# Side-chain substitutions in a minibinder against a YceI-like protein

The surface covered by the binder was a stretch of β-sheet on a lipid/polyisoprenoid-binding YceI-like domain-containing protein from Flavobacteriales. Its strands presented a hydrophobic patch of leucine, isoleucine, valine and methionine, bordered by lysines and an arginine.

Target sequence: MKKTVFAITLLLAANCLFAQKMMTRNGEIKFEASMPALEEVAATNTTASCIFDKATGEFVTLVLMKGFKFKVPLMEEHFNENYVESSQYPKATFKGRVLNFDAAKQAASKMVYDVEGDLTLHGVTKKVKSKITFSMVNGKLLATSNFTIKPKDYNIEIPNLVKNKIAEQVQIAVNFTLEEKK

Starting sequence of the 91-residue minibinder: MSRYTREEIIDELLDAADEFPELSLAALAIEAPGDDGDEEGGDVYRRIEARPELREALIDLIEADEAGDTSPEVKRRAARFAREVEEIINA

The two are predicted to dock like this:
Amino acid sequence: MKKTVFAITLLLAANCLFAQKMMTRNGEIKFEASMPALEEVAATNTTASCIFDKATGEFVTLVLMKGFKFKVPLMEEHFNENYVESSQYPKATFKGRVLNFDAAKQAASKMVYDVEGDLTLHGVTKKVKSKITFSMVNGKLLATSNFTIKPKDYNIEIPNLVKNKIAEQVQIAVNFTLEEKK
Amino acid sequence: MSRYTREEIIDELLDAADEFPELSLAALAIEAPGDDGDEEGGDVYRRIEARPELREALIDLIEADEAGDTSPEVKRRAARFAREVEEIINA
Repeated sequence: MKKTVFAITLLLAANCLFAQKMMTRNGEIKFEASMPALEEVAATNTTASCIFDKATGEFVTLVLMKGFKFKVPLMEEHFNENYVESSQYPKATFKGRVLNFDAAKQAASKMVYDVEGDLTLHGVTKKVKSKITFSMVNGKLLATSNFTIKPKDYNIEIPNLVKNKIAEQVQIAVNFTLEEKK
Repeated sequence: MSRYTREEIIDELLDAADEFPELSLAALAIEAPGDDGDEEGGDVYRRIEARPELREALIDLIEADEAGDTSPEVKRRAARFAREVEEIINA
């Protein structure tokens, strides 16, 4: 009797330890300046990499700065050469955690979680806290988040030409479709 | 000269991702800690070490990147290695 109950309990605990990591190599990250003066200061990257560990909540992302595409090619050149200096700082990373992730509740509905961690951009690391929304769509985990950063905090200088109307903040939109790899 | 630490491997892969973007996911996967968090290598890292062909492929990619080799053959090897890592993340 006791040995049977212990074996059942141990088996249930072992099943709870089966964490599944979800990932993408085609994550979408968009950004735009929140100032009206330069509406074309916006870019999209569709090759972000992300790994999410459902058991620990670990959420890590890497994006190559040269993958950000602008509508105006000259702005893209300035972004890479003058703003983020992508030859010297080729990537941005986020290493953080989704707090209190609950896989059972997640399977049933859209859920919003706190996410926090370290964003490294332009060689500068800063702690960020935000919200992330997860929903299940066709067996994949759709992850979305919107947050802001200040280029000044990452030693990114904005050109004087647009300074009169430059937002102090850049709005970031993350849209990842995460899946298990079999 | 035959010994790379886990940290050296991660650093080399992150540098190589500049030329071979598909390696960025592999670098992230290898960086992850083990299940208990006390292991020096993560689960993906240990699985690569346990498979001689993957171990060799990883070292060959690092050496090719150090040599500045951007040939189509190296690109194909990088893409194949990245896919192999994806398959073992949840194996």

Binder helix 2 lay across target M23, S49, I51, V60 and L62. Helix 1 met the target near P90 and K91, and helix 5 near K21 and R25. All structures and binding effects described here were computed, and are best read as plausible estimates rather than measurements. Each candidate carried substitutions at numbered binder positions and was compared with its template, the best design up to that point.

## Helix 1 and the middle of the sheet

The first candidate carried D to I at position 18, where the aspartate had rested against target P90. Predicted binding was essentially unchanged, and the template was kept. The isoleucine only grazed target L64 and K66, suggesting that hydrophobic character alone added little here.

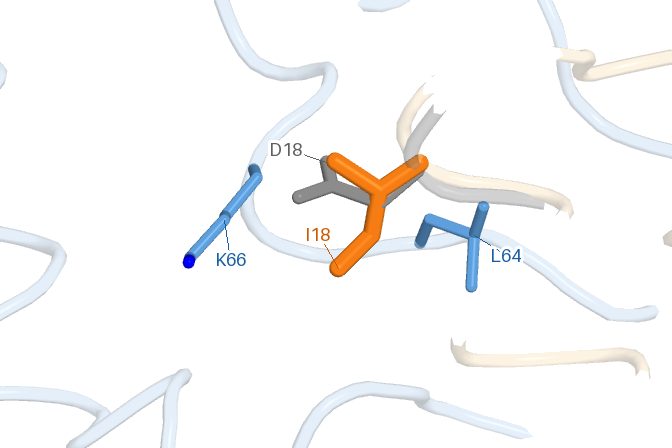
D to I at position 18 beside target L64 and K66, with the old side chain gray, the new one orange and target residues blue. Dashes in these pictures mark polar contacts in a single prediction; the discussion ignores those that don't recur across predictions.

L to V at position 28 altered a residue that sat among target S49, I51, V60, T61 and L62. This candidate was predicted to bind worse. It had no reliable bound pose, perhaps because valine was too short to fill the space that leucine had occupied.

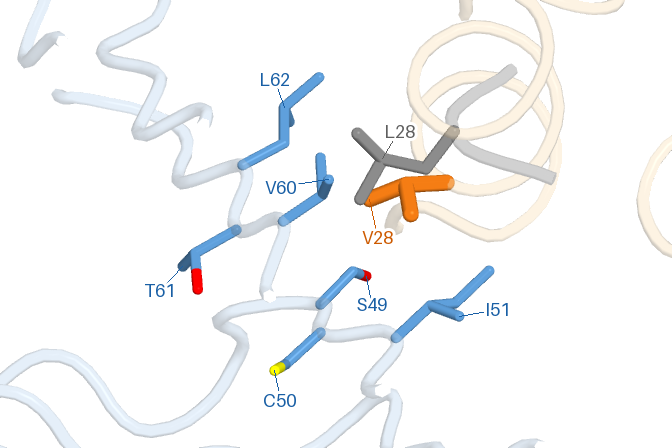
L to V at position 28, with target S49, I51, V60 and L62.

D to Y at position 18 was combined with A to V at position 29. The aspartate had contacted target P90, while the alanine had just reached target I51. Predicted binding was much weaker. The binder could not be placed with confidence, and this candidate alone did not show which substitution was responsible.

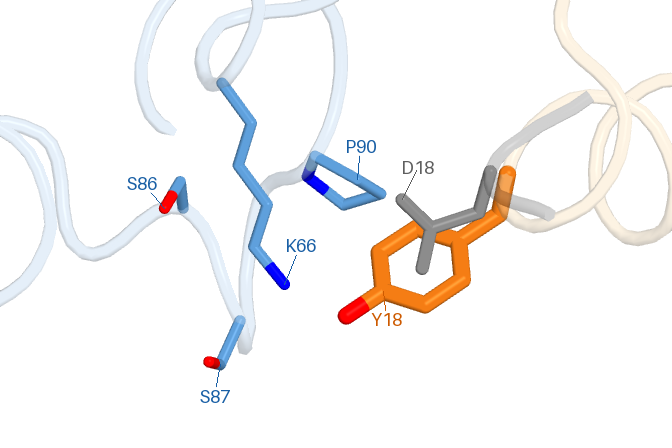
D to Y at position 18, overlaid on the template's pose near target K66, S86, S87 and P90.

Another pair comprised L to H at position 28 and E to D at position 86. The leucine had covered the central patch, and the glutamate had formed a salt bridge with target R25 while touching M23 and K181. The candidate was predicted to bind far worse, and its pose was uncertain. A polar ring on the hydrophobic patch or a shortened reach toward the arginine could each have contributed.

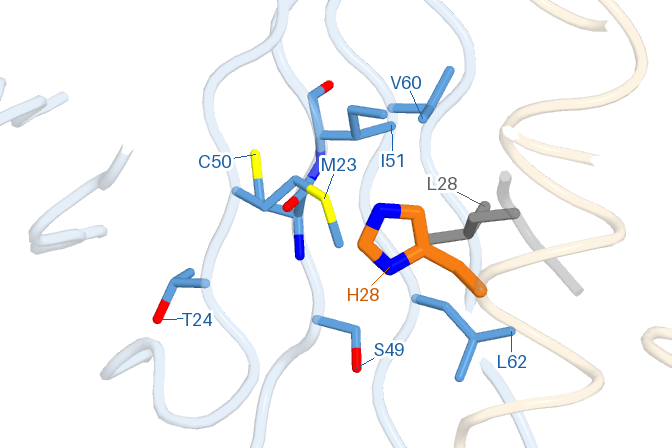
L to H at position 28, with target M23, S49, I51, V60 and L62.

D to Y at position 18 was then made alone, again replacing the aspartate next to target P90. Predicted binding was stronger, and this candidate became the template. The tyrosine lay against target L64, K66 and P90 and hydrogen-bonded to the P90 backbone, while binder I89 gained contact with target I51. The long, flat ring probably covered surface that aspartate and isoleucine could not. The result also implicated valine at position 29 in the earlier paired loss.

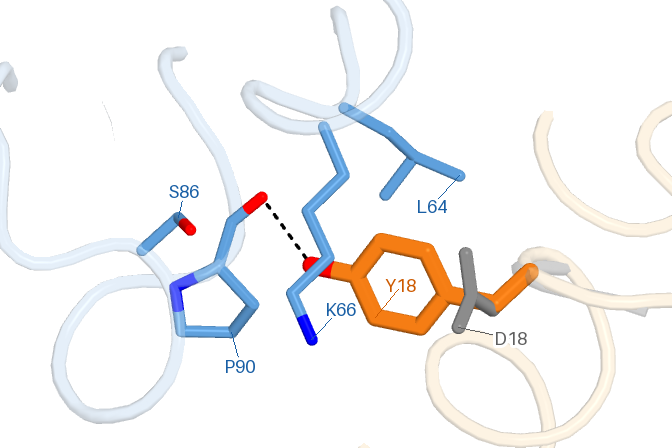
D to Y at position 18, with target L64, K66, S86 and P90.

## Helices 2 and 5

A to T at position 29 changed the residue in glancing contact with target I51. The candidate was predicted to bind much worse than the Y18 template. No dependable pose emerged. Threonine resembles valine in shape, so both may have crowded a spot where the helix ran close to the sheet.

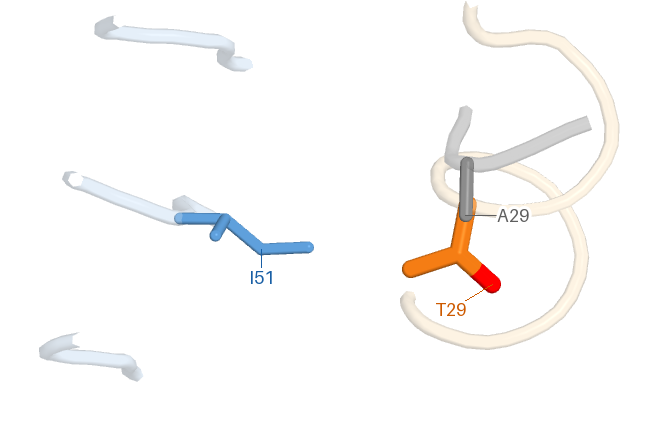
A to T at position 29, next to target I51.

A to S at position 29, beside target I51, came together with E to D at position 86, the salt-bridge partner of target R25. Predicted binding was far weaker, with no trustworthy pose. Although both substitutions were conservative, an added hydroxyl near a hydrophobic residue or a shorter acid might have been costly; their effects could not be separated.

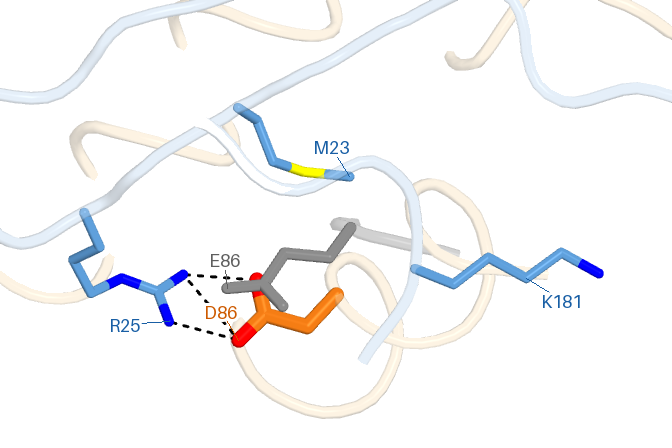
E to D at position 86, with target M23, R25 and K181.

The next candidate joined A to L at position 29 with N to R at position 90. The alanine had brushed target I51, and the asparagine had hydrogen-bonded to the target backbone at K21 and K181. It was predicted to bind far worse. The pose was unresolved, leaving both crowding by leucine and loss of those hydrogen bonds as possible causes.

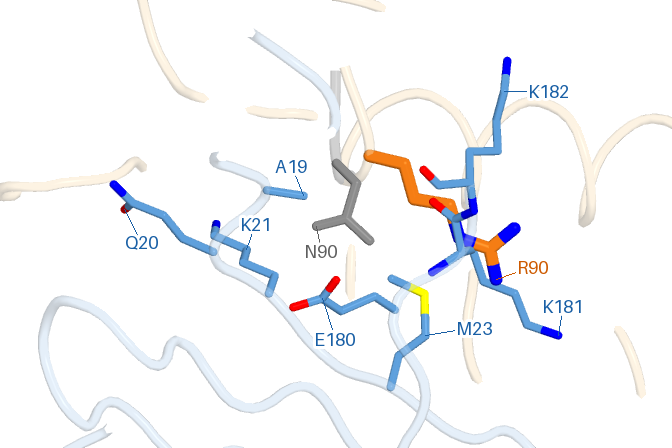
N to R at position 90, overlaid on the template's pose near target Q20, K21, M23 and K181.

L to F at position 28 accompanied E to Q at position 86. The leucine had spanned target strand segments S49 to I51 and V60 to L62, and the glutamate had paired with target R25. Much weaker binding was predicted, without a reliable pose. The ring may have been too bulky, and a neutral glutamine could not have kept the salt bridge.

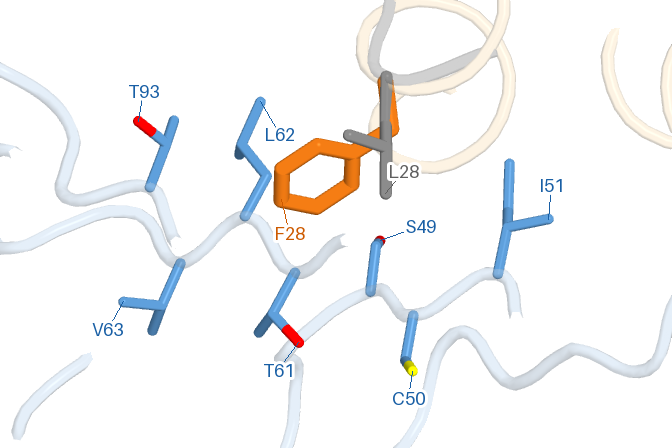
L to F at position 28, overlaid on the template's pose at target S49, I51, T61 and L62.

## Around target L62 and L64

L to F at position 14 replaced a leucine that leaned on target L62 and K91. Predicted binding was weaker. Phenylalanine kept both neighbors, but binder S24 lost its hydrogen bond to target S49, so the larger side chain may have disturbed the seating of helix 2.

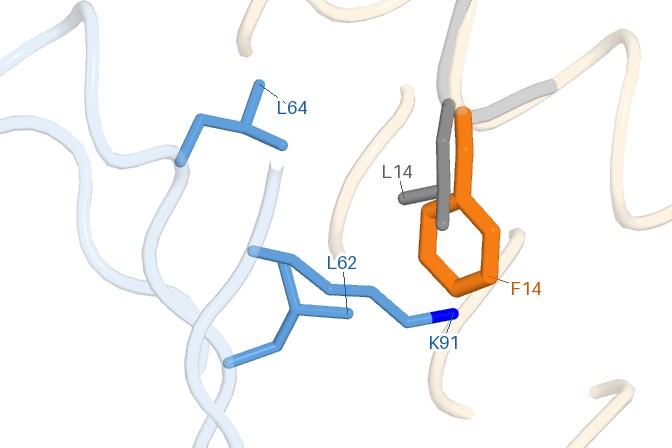
L to F at position 14, with target L62, L64 and K91.

S to Q at position 24 was paired with E to Y at position 87. The serine had hydrogen-bonded to target S49, and the glutamate had only skimmed target K182. This candidate was predicted to bind far better, and both substitutions joined Y18 in the template.

Binder Q24 kept the bond to target S49, added hydrogen bonds to the target backbone at T47 and L62, and lay against L62 and L64. Binder Y87 remained marginal at target K182. Elsewhere, the binder's E22 traded packing against target R25 for a backbone hydrogen bond, and its A32 reached target V60. Hydrogen bonds from binder L25 to target S49 and from binder N90 to target K21 were lost. The longer reach of the glutamine amide offered a plausible explanation, although neither substitution was tested alone.

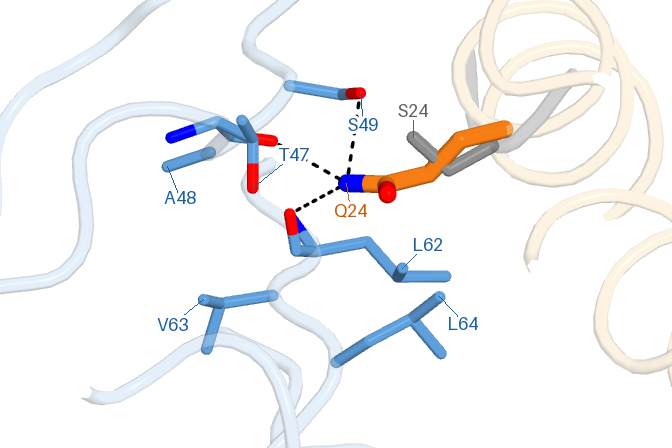
S to Q at position 24, with target T47, S49, L62 and L64.

Y to L at position 18 exchanged the ring that now rested on target L64 and K66. Weaker binding was predicted. Leucine made only faint contact with target L64, and binder A32 lost its contact with target V60. Like isoleucine, it apparently lacked the reach of tyrosine.

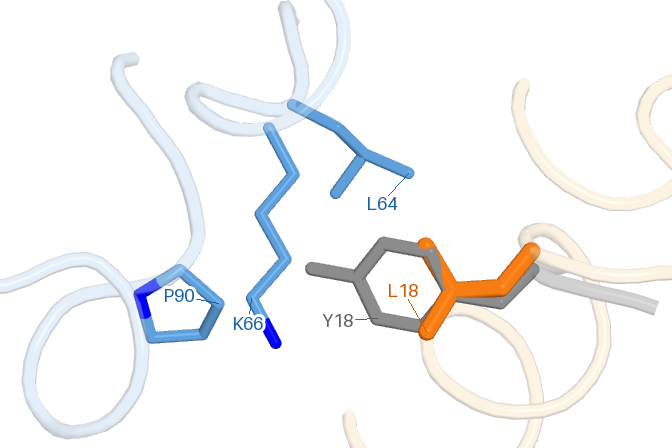
Y to L at position 18, with target L64, K66 and P90.

Q to L at position 24 was made alongside Y to Q at position 87. The old glutamine had hydrogen-bonded to target T47, S49 and L62, whereas the tyrosine had scarcely met target K182. Predicted binding was much weaker. The binder adopted a different pose, with its L24 on target S49, C50, I51, V60 and T61 and its Q87 lacking a consistent partner. Unable to form side-chain hydrogen bonds, the leucine may have favored the patch formerly held by binder L28, though its effect was not isolated.

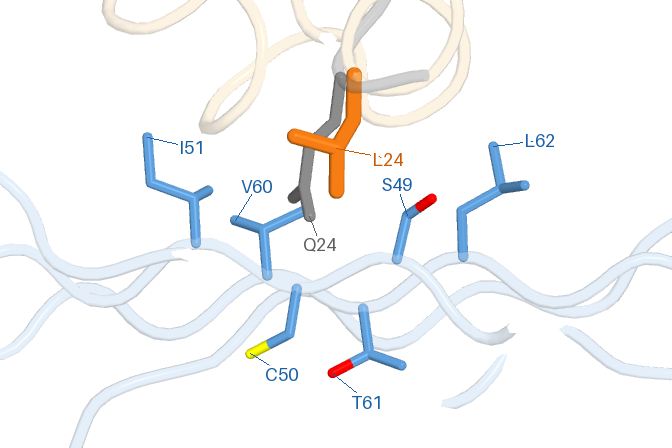
Q to L at position 24, with target S49, I51, V60 and T61.

## The hydrophobic patch and its lysine border

A to M at position 29 put a long, flexible side chain where alanine had lightly touched target I51. The candidate was predicted to bind far worse. Methionine contacted target M23 and I51, but the pose shifted, and binder E22, L25 and A32 lost interactions with target R25, M23 and V60, respectively. The added bulk seemed to displace the helix, costing more than the new contact provided.

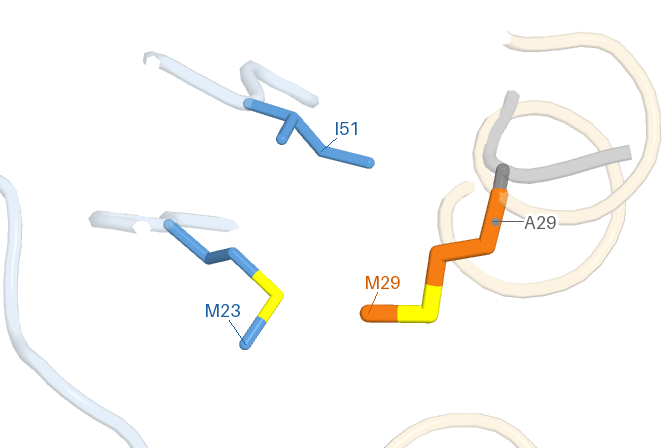
A to M at position 29, with target M23 and I51.

D to R at position 11, marginally in contact with target K91, was combined with L to F at position 28, on the central patch. Predicted binding was far weaker, and the complex could not be modelled reliably. Both candidates containing F28 had thus fared badly, consistent with a poor fit for the ring, but repulsion between arginine and target K91 could also have mattered.

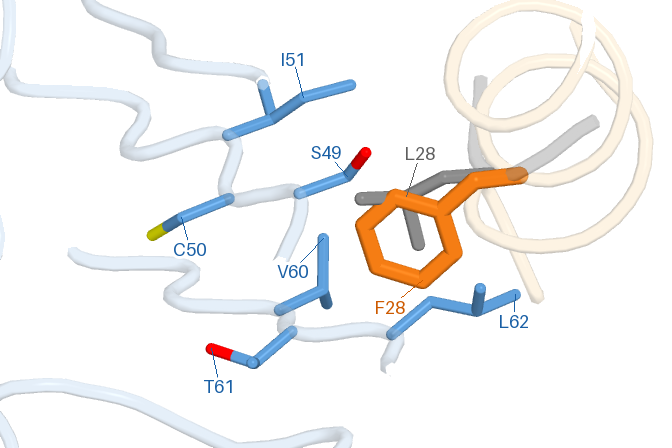
L to F at position 28, with target S49, I51, V60 and L62.

L to K at position 14 changed a residue that touched target L62, L64 and K91 in this template. The candidate was predicted to bind much worse and gave no credible pose. Lysine probably placed a positive charge against two leucines and near another lysine, an unfavorable setting on both counts.

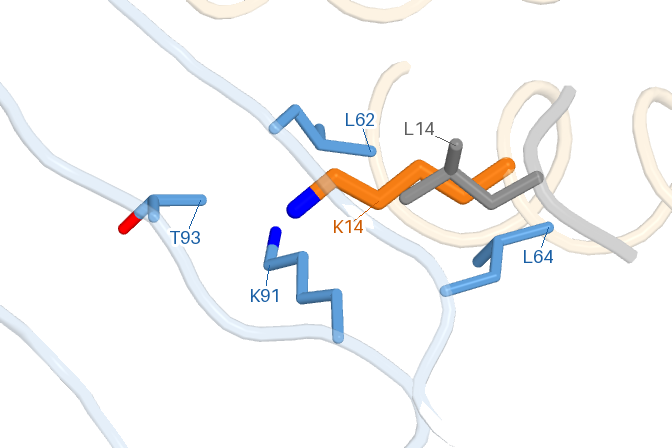
L to K at position 14, overlaid on the template's pose near target L62, L64, K91 and T93.

L to I at position 28 substituted an isomer for the leucine lying across target S49 to I51 and V60 to L62. Much weaker binding was predicted, and the binder's placement was uncertain. Since size and hydrophobicity were preserved, shape was the likely cause: isoleucine, like valine, branches next to the backbone.

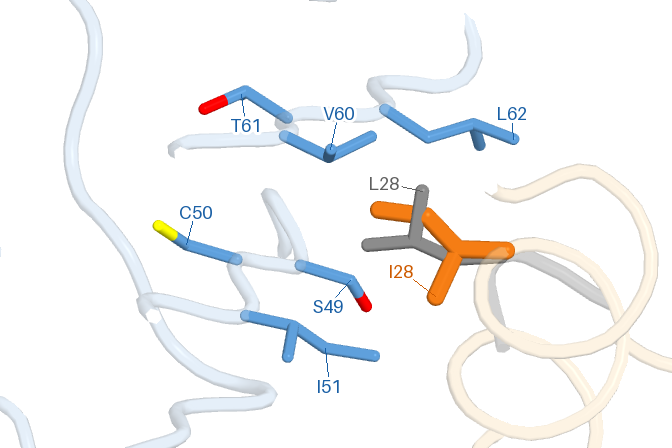
L to I at position 28, with target S49, C50, I51, V60, T61 and L62.

A to Y at position 29, adjacent to target I51, was coupled with N to D at position 90, where asparagine had hydrogen-bonded to the backbone of target K181. This candidate was predicted to bind far worse. Without a dependable pose, contacts could not explain the loss, though tyrosine added considerable bulk and aspartate removed a hydrogen-bond donor.

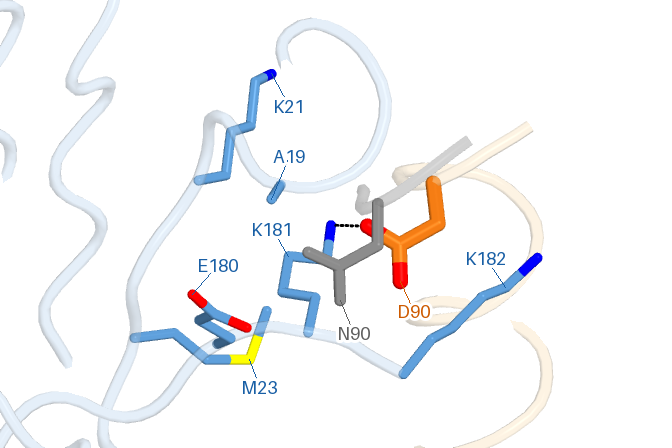
N to D at position 90, with target K21, M23, K181 and K182.

## The interface as a whole

The best design carried D to Y at position 18, S to Q at position 24 and E to Y at position 87. It was predicted to bind far better than the starting design, with a confidently modelled interface.

Final sequence: MSRYTREEIIDELLDAAYEFPELQLAALAIEAPGDDGDEEGGDVYRRIEARPELREALIDLIEADEAGDTSPEVKRRAARFAREVEYIINA

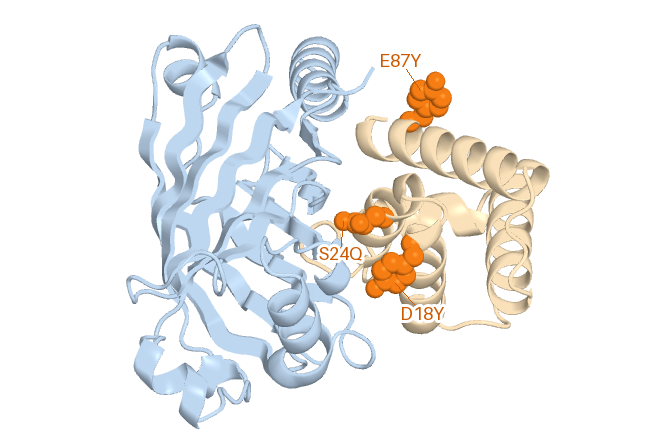
The final complex, with the target pale blue, the binder pale orange and side chains that differ from the start as orange spheres.

At the center of this target's patch, the predictions favored leucine at binder position 28, supported by binder L25 on target M23 and I51 and by binder L14 on target L62 and L64. They also favored a small alanine at position 29, a far-reaching tyrosine at position 18, and a glutamine at position 24 able to hydrogen-bond to the target backbone. That glutamine arrived with binder Y87, whose own contribution remained unclear.

At the border, binder E31 formed salt bridges with target K91 and K95, and binder E86 with target R25. Binder I89 covered target K21, M23 and I51, and binder N90 bonded to the backbone of target K181. These contacts suggested keeping acids opposite the basic rim, although none of these positions was varied alone.

The predictions disfavored β-branched residues at position 28, and probably rings there too. They also argued against added bulk at position 29, phenylalanine or lysine at position 14, an aliphatic replacement for tyrosine at position 18 and, less certainly, leucine at position 24.